The starting design is a 64-residue minibinder with three helices, modelled against a PaaI family thioesterase from the Bacteroidota/Chlorobiota group.

Target sequence: MNKTVEFFKAQIGKEITQSPSPVGMWLRPVLLNVEEGSIKTEIMIRPEMTNPAGMLHGGMIALISDEIIGATIATLEMSDFYPSVNLYTDFLNGAKLGEKITVETIIIRKGKNIINTECKIYNSHQKLIAKSQSNNIKANSKK

Starting binder: NRFPSSSSLYWAMIYIMVLLLEENGGEEFTEEEEKEIKEIADQYGFDDEALKRFYKFAKEIAKM

Predicted starting complex, target first:
Amino acid sequence: MNKTVEFFKAQIGKEITQSPSPVGMWLRPVLLNVEEGSIKTEIMIRPEMTNPAGMLHGGMIALISDEIIGATIATLEMSDFYPSVNLYTDFLNGAKLGEKITVETIIIRKGKNIINTECKIYNSHQKLIAKSQSNNIKANSKK
Amino acid sequence: NRFPSSSSLYWAMIYIMVLLLEENGGEEFTEEEEKEIKEIADQYGFDDEALKRFYKFAKEIAKM
Repeated sequence: MNKTVEFFKAQIGKEITQSPSPVGMWLRPVLLNVEEGSIKTEIMIRPEMTNPAGMLHGGMIALISDEIIGATIATLEMSDFYPSVNLYTDFLNGAKLGEKITVETIIIRKGKNIINTECKIYNSHQKLIAKSQSNNIKANSKK
Repeated sequence: NRFPSSSSLYWAMIYIMVLLLEENGGEEFTEEEEKEIKEIADQYGFDDEALKRFYKFAKEIAKM
């Protein structure tokens, strides 16, 4: 039984106001769906997340992607540490202050040493605004 | 052996706590387990406040 997935599923539909990390709590995501290796969330774009033009900041897209990818890896229930070594993001469209974005992740490949995850972000009209990929590599124990 | 921060690191720490709680059947860590947790935390830069937050989540997950 995947207790982590069950714990996340119990939070579906609720705004997350508690998280293991301060930035995760600050994002206030709403979980929409959770499966092993896949998460869908919704986030409201707030003023402090925007660039001077009132559009979702590219750095915020990267932060959101990293946070949700990490939670997605958590659904694999792995006791080894898999730090990220990259996060590649295509910025494809914009999202405005006050919009709700949808963040969807899926594990593309889980190998012995490398986990590859894709994160797609959509605006309120279901247009793809960003696509991220990350490689998380198993950390060596201290020697 | 320190890597840039990523959110997968704190979830891995949380899951280690879940496994330890399940192994001992309780809500508390043994002295040996606390020492192991602290050694890992030092390696990845998790302070006591972070570990308190992680512990709360580990207890909830272990109960599922």

The binder's first helix carries much of the interface, setting Trp11 against the target's Phe8, Pro20, Ala71 and Ala74. The second helps surround the target's Phe81, and the third lies along its Lys3, Phe7 and Pro20 loop. Every structure and change in binding here is predicted rather than measured.

What happens with glutamate in place of the binder's Ser6 and alanine in place of Ser7? Computed binding goes up, and this variant becomes the running best. Glu6 hydrogen-bonds to the backbone of the target's Ser84, which serine only grazed. Ala7 gives up serine's side-chain hydrogen bonding and rests against the target's Glu67 and Gly70. Either mutation could be responsible.

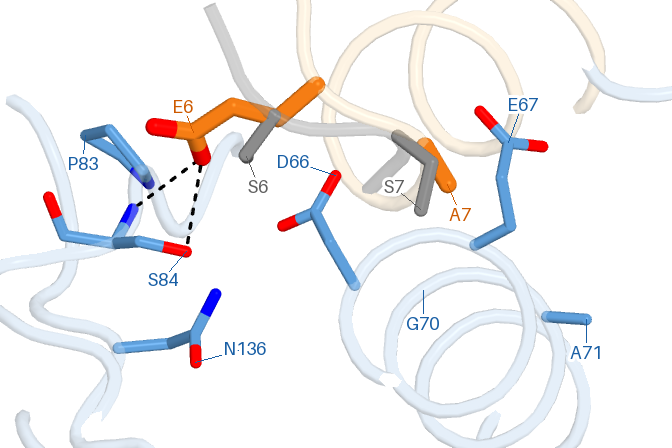
Glutamate in place of Ser6 and alanine in place of Ser7 near the target's Asp66, Glu67, Gly70 and Ser84, with old side chains gray, new ones orange and target residues blue. Throughout, dashed lines are the polar contacts of just the one model drawn; the description keeps to bonds found in a majority of the models.

How about tyrosine in place of Phe3 and isoleucine in place of Tyr15? The pair is predicted to be harmful. Tyr3 finds a new contact with the target's Pro83, but Ile15 leaves the target's Met78 and Ser79 for Thr4, keeping Glu77. Losing that loop coverage may be the cost.

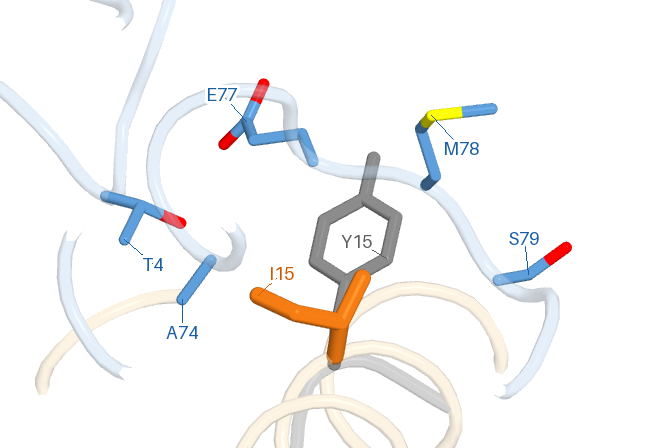
Isoleucine in place of Tyr15, by the target's Thr4, Glu77, Met78 and Ser79.

What if tyrosine in place of Phe3 comes with methionine in place of Ile40 and tyrosine in place of Met64? This is predicted to be helpful, and all three join the running best. Tyr3 again meets the target's Pro83, Met40 eases off its Phe81, and Tyr64 extends the contact along its first helix to Ala10. The added aromatic surface may help, though no mutation is isolated.

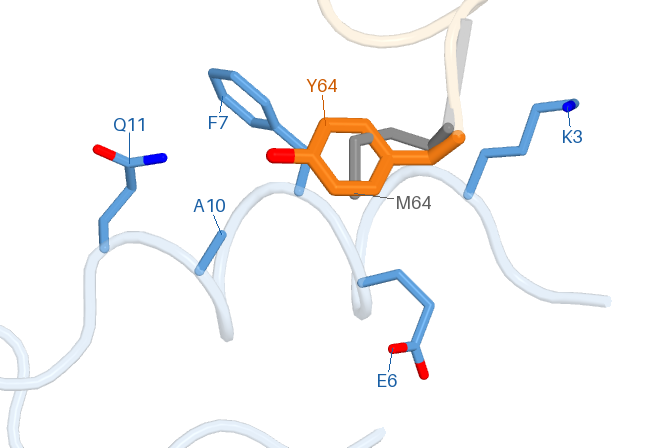
Tyrosine in place of Met64, by the target's Lys3, Glu6, Phe7 and Ala10.

What comes of glutamate in place of Ala7, with tyrosines in place of Arg53 and Phe57? Computed binding falls sharply. Before, Ala7 sat by the target's acidic Asp66 and Glu67, Arg53 hydrogen-bonded to its Pro20 backbone, and Phe57 lay between that loop and its Phe7. The variant has no reliable placement, so charge repulsion at position 7 is only one possibility.

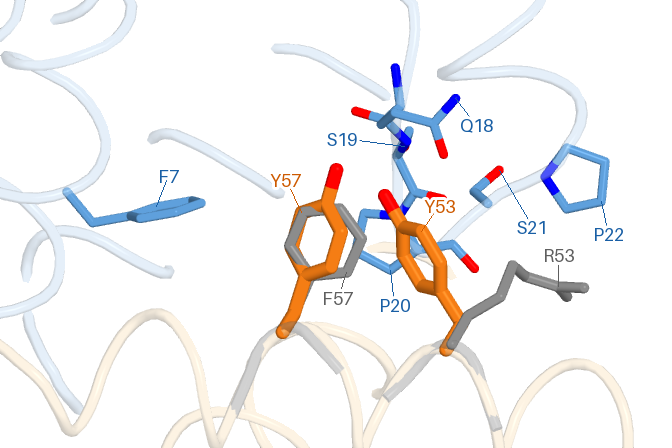
Tyrosines in place of Arg53 and Phe57, laid onto the earlier pose by the target's Phe7, Pro20 and Pro22.

And methionine in place of Glu6, threonine in place of Glu22 and asparagine in place of Ala62? They are predicted to be harmless but no gain, so the running best stays. Met6 removes a negative charge near the target's Asp66, and the binder's Ser5 gains hydrogen bonds. Meanwhile the target's Lys3 loses its salt bridge and gains a hydrogen bond from Asn62. These effects may cancel.

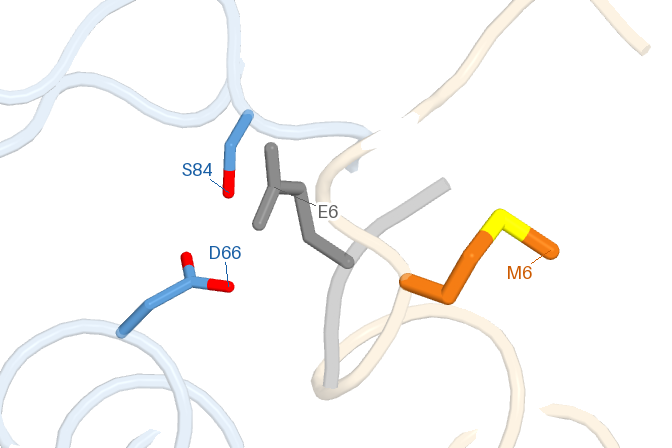
Methionine in place of Glu6, near the target's Asp66 and Ser84.

What does tyrosine in place of Phe57 do alone? It is predicted to be very harmful, leaving the binder's position uncertain. Phenylalanine nestled against the target's Phe7, Gln18, Ser19 and Pro20, where an added hydroxyl may lack room or a partner. This mutation could by itself explain the earlier triple's drop.

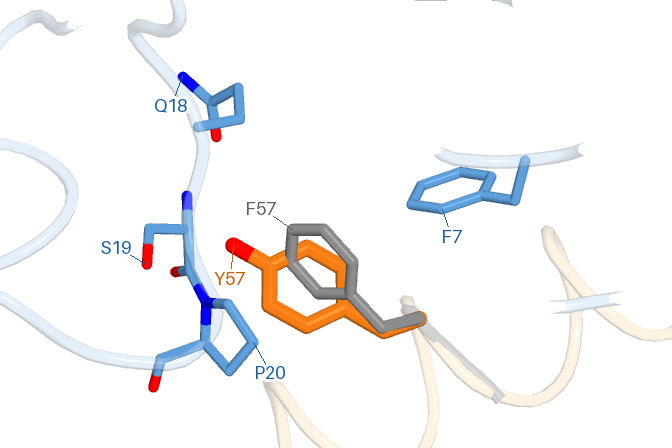
Tyrosine in place of Phe57, overlaid on the earlier pose by the target's Phe7, Gln18, Ser19 and Pro20.

How does the binder fare with asparagine in place of Ala12 and glutamate in place of Gln43? Computed binding goes down. Asn12 keeps alanine's contact with the target's Phe81 and adds hydrogen bonds to the backbone of Met78, Asp80 and Tyr82, while position 43 has no lasting contact either way. Burying an amide may cost more than those bonds repay.

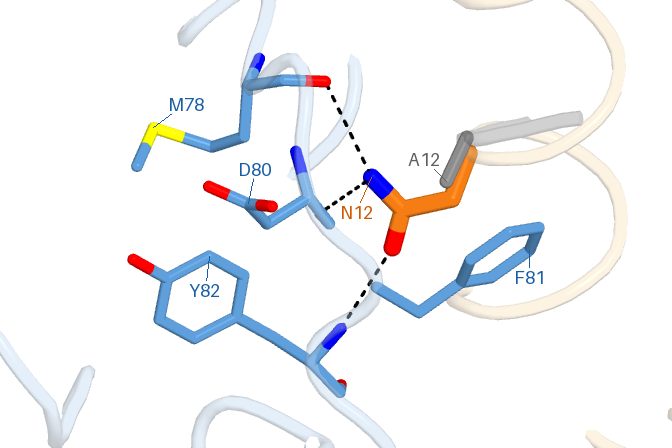
Asparagine in place of Ala12, among the target's Met78, Asp80, Phe81 and Tyr82.

What about isoleucine in place of Met13 and glutamate in place of Ile61? Computed binding drops steeply, and no dependable complex emerges. Met13 touched the target's Phe81, and Ile61 its Lys3 and Phe7. A charge beside Phe7 is a plausible culprit, but so is a branched side chain at position 13.

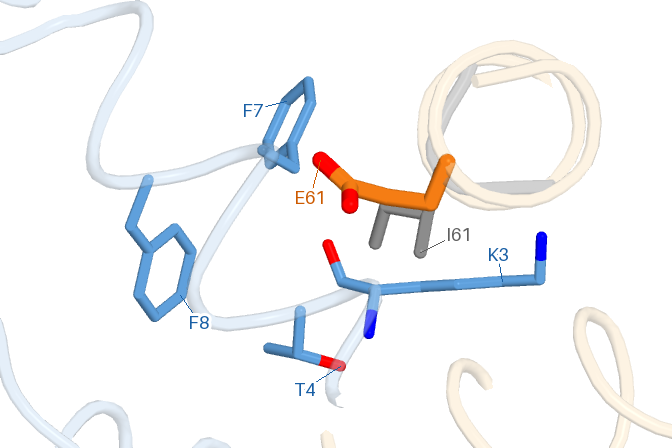
Glutamate in place of Ile61, laid onto the earlier pose by the target's Lys3 and Phe7.

Does glutamine in place of Ala7 change anything? Yes, it is predicted to be harmful. Gln7 hydrogen-bonds to the target's Glu67, but loses alanine's contact with Gly70 and its backbone bond to Asp66. A small residue probably fits better against this target helix.

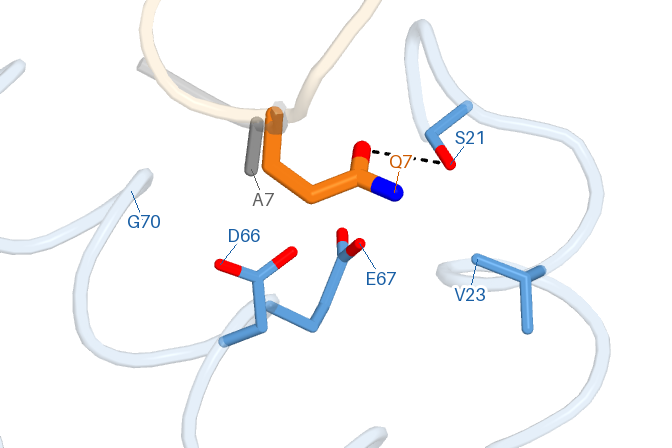
Glutamine in place of Ala7, by the target's Asp66, Glu67 and Gly70.

What follows from phenylalanine in place of Leu9 and histidine in place of Leu19? Computed binding goes far down. Phe9 keeps leucine's partners, the target's Phe81 and Pro83, and His19 leans more fully on its Ser79. The binder's Tyr3 loses Pro83, but the contacts hardly explain so large a fall.

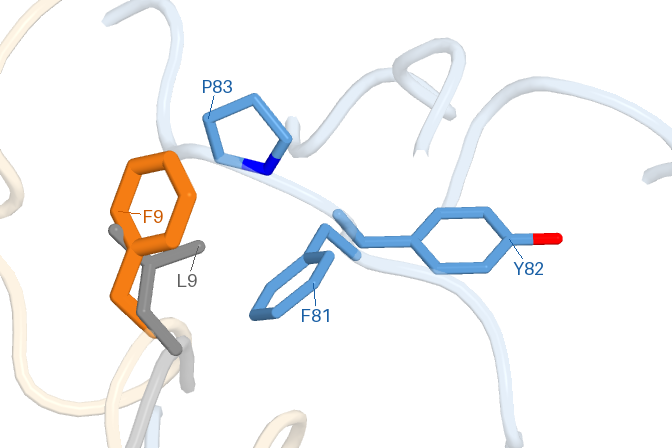
Phenylalanine in place of Leu9, by the target's Phe81 and Pro83.

How does histidine in place of Phe57 compare? It is predicted to do great harm, and the binder cannot be placed with confidence. A smaller, more polar ring probably cannot reproduce phenylalanine's fit between the target's Phe7 and Pro20. Together with the tyrosine result, this suggests a site that favors a nonpolar ring.

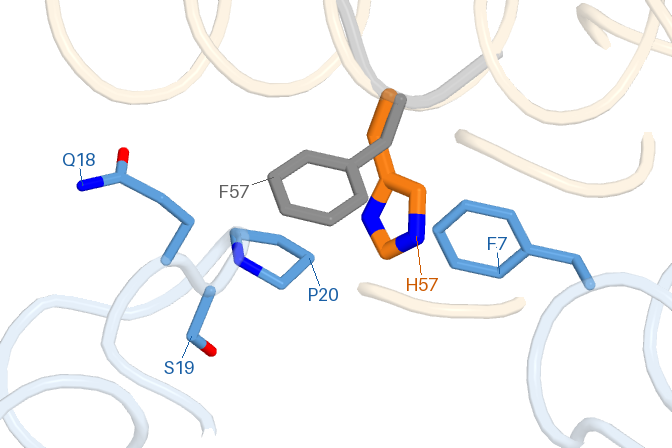
Histidine in place of Phe57, overlaid on the earlier pose by the target's Phe7 and Pro20.

And phenylalanine in place of Leu9 by itself? Computed binding goes down, though less than with His19 alongside, implying that histidine added to that loss. Phe9 still meets the target's Phe81 and Pro83, so the problem may be shape.

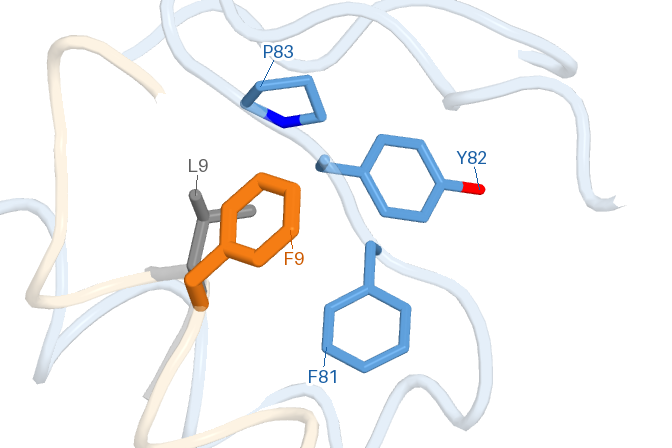
Phenylalanine in place of Leu9, beside the target's Phe81, Tyr82 and Pro83.

What does threonine in place of Glu6 bring? Computed binding goes up, making this the running best. Thr6 has no stable target contact, but the like charge beside the target's Asp66 is gone, and the binder's Ser5 now hydrogen-bonds to the target's Asp66 and Ser84. Relief of repulsion is a likely reason. Methionine offered similar changes, perhaps masked by its companion mutations.

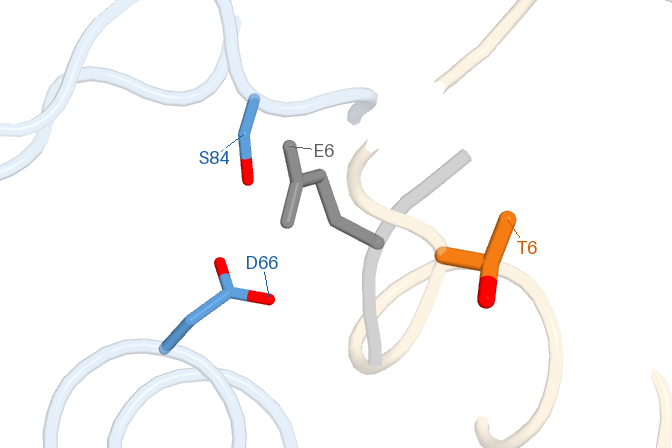
Threonine in place of Glu6, near the target's Asp66 and Ser84.

What of tyrosine in place of Trp11 and valine in place of Tyr64? The combination is predicted to be strongly harmful. Tyr11 retains tryptophan's partners and adds the target's Gly70, though its smaller ring may fill the space less well. Val64 loses the target's Glu6 and Ala10 and a backbone bond to Lys3. Either shrinkage could matter.

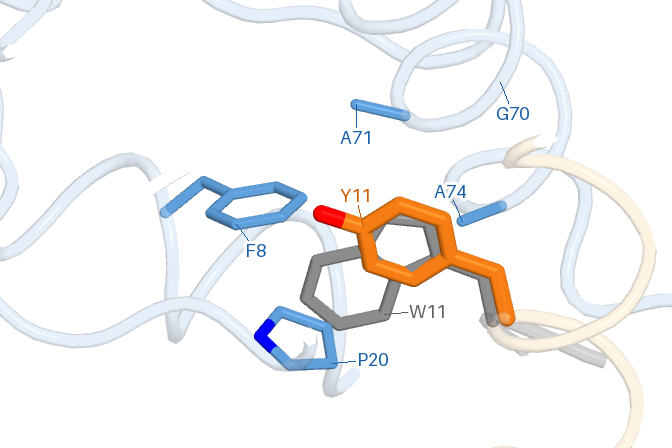
Tyrosine in place of Trp11, among the target's Phe8, Pro20, Ala71 and Ala74.

Where do lysine in place of Tyr15 and valine in place of Ile61 lead? To a large fall in computed binding. Lys15 trades the ring's packing along the target's Glu77 to Ser79 for hydrogen bonds to the backbone of Ala74, Leu76 and Met78. Val61 still reaches the target's Lys3 and Phe7, but with less bulk. The new bonds apparently cannot replace the lost packing.

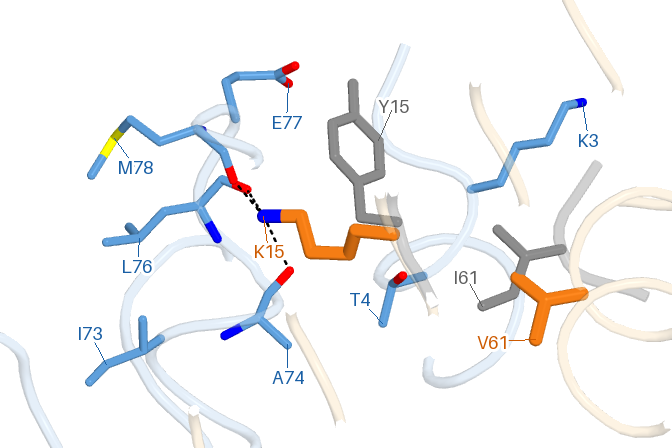
Lysine in place of Tyr15 and valine in place of Ile61, with the target's Lys3, Phe7, Ala74 and Met78.

How does isoleucine in place of Tyr15 do with glutamate in place of Gln43? The variant is predicted to be harmful. Ile15 shifts toward the target's Thr4 and Ala74, leaving Met78 and Ser79, while Glu43 only brushes the target's Ser141.

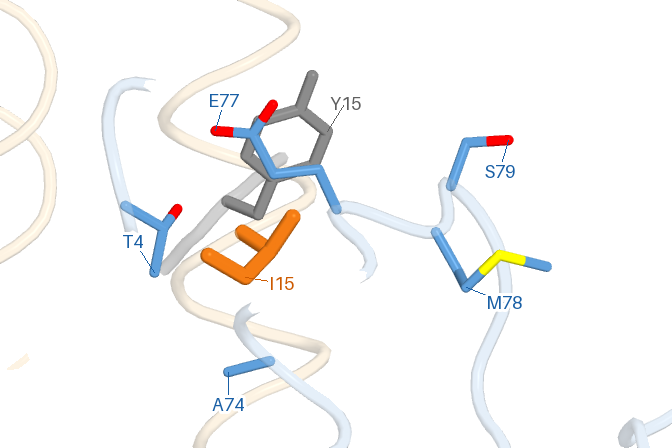
Isoleucine in place of Tyr15, near the target's Thr4, Ala74, Met78 and Ser79.

And isoleucine in place of Tyr15 alone? Computed binding goes down here too. The same loop contacts disappear, as do the hydrogen bonds from the binder's Ser5 and its Ser8 contact with the target's Ile73. This mutation needs no partner to do harm, probably because isoleucine lacks tyrosine's reach.

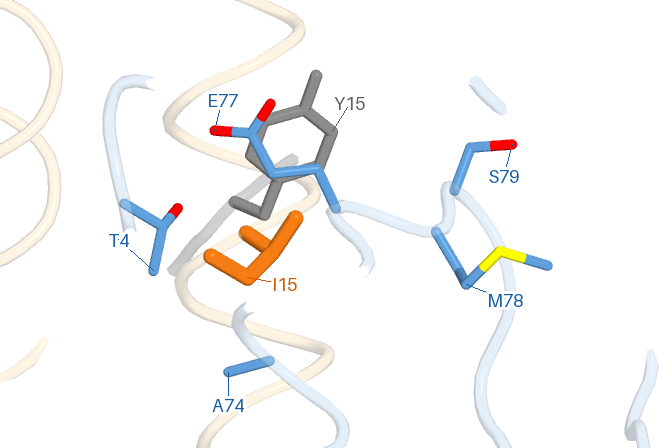
Isoleucine in place of Tyr15, beside the target's Ala74, Glu77, Met78 and Ser79.

The overall best is the variant that introduced Thr6, which also carries Tyr3, Ala7, Met40 and Tyr64. It is predicted to bind far better than the start, with a confidently modelled interface.

Final binder: NRYPSTASLYWAMIYIMVLLLEENGGEEFTEEEEKEIKEMADQYGFDDEALKRFYKFAKEIAKY

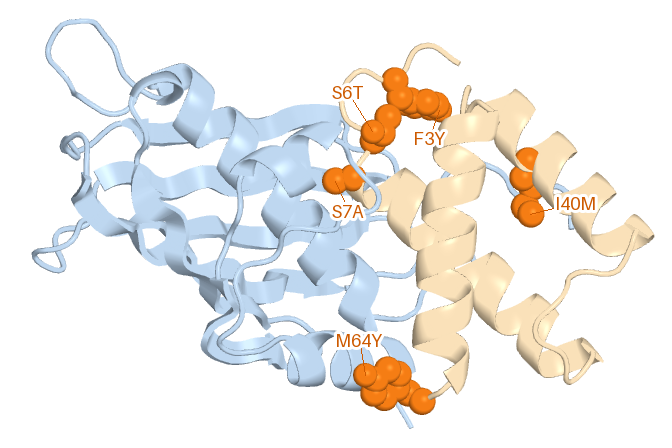
The final complex, with the target pale blue, the binder pale orange and side chains that differ from the start as orange spheres.

The predictions favor a binder built on closely fitted aromatic and nonpolar side chains. The clearest cases are Phe57 between the target's Phe7 and Pro20, Tyr15 along its Glu77 to Ser79 loop, and Leu9 on its Phe81 and Pro83. The binder's Trp11, Ala12, Met13, Ile61 and Tyr64 also look worth keeping, though their evidence comes from combined mutations. Near the target's acidic Asp66 and Glu67, the predictions favor a small residue at binder position 7 and neutral threonine at 6. They argue against negative charge there, polar rings at 57, extra bulk at 9, and giving up snug packing for additional hydrogen bonds.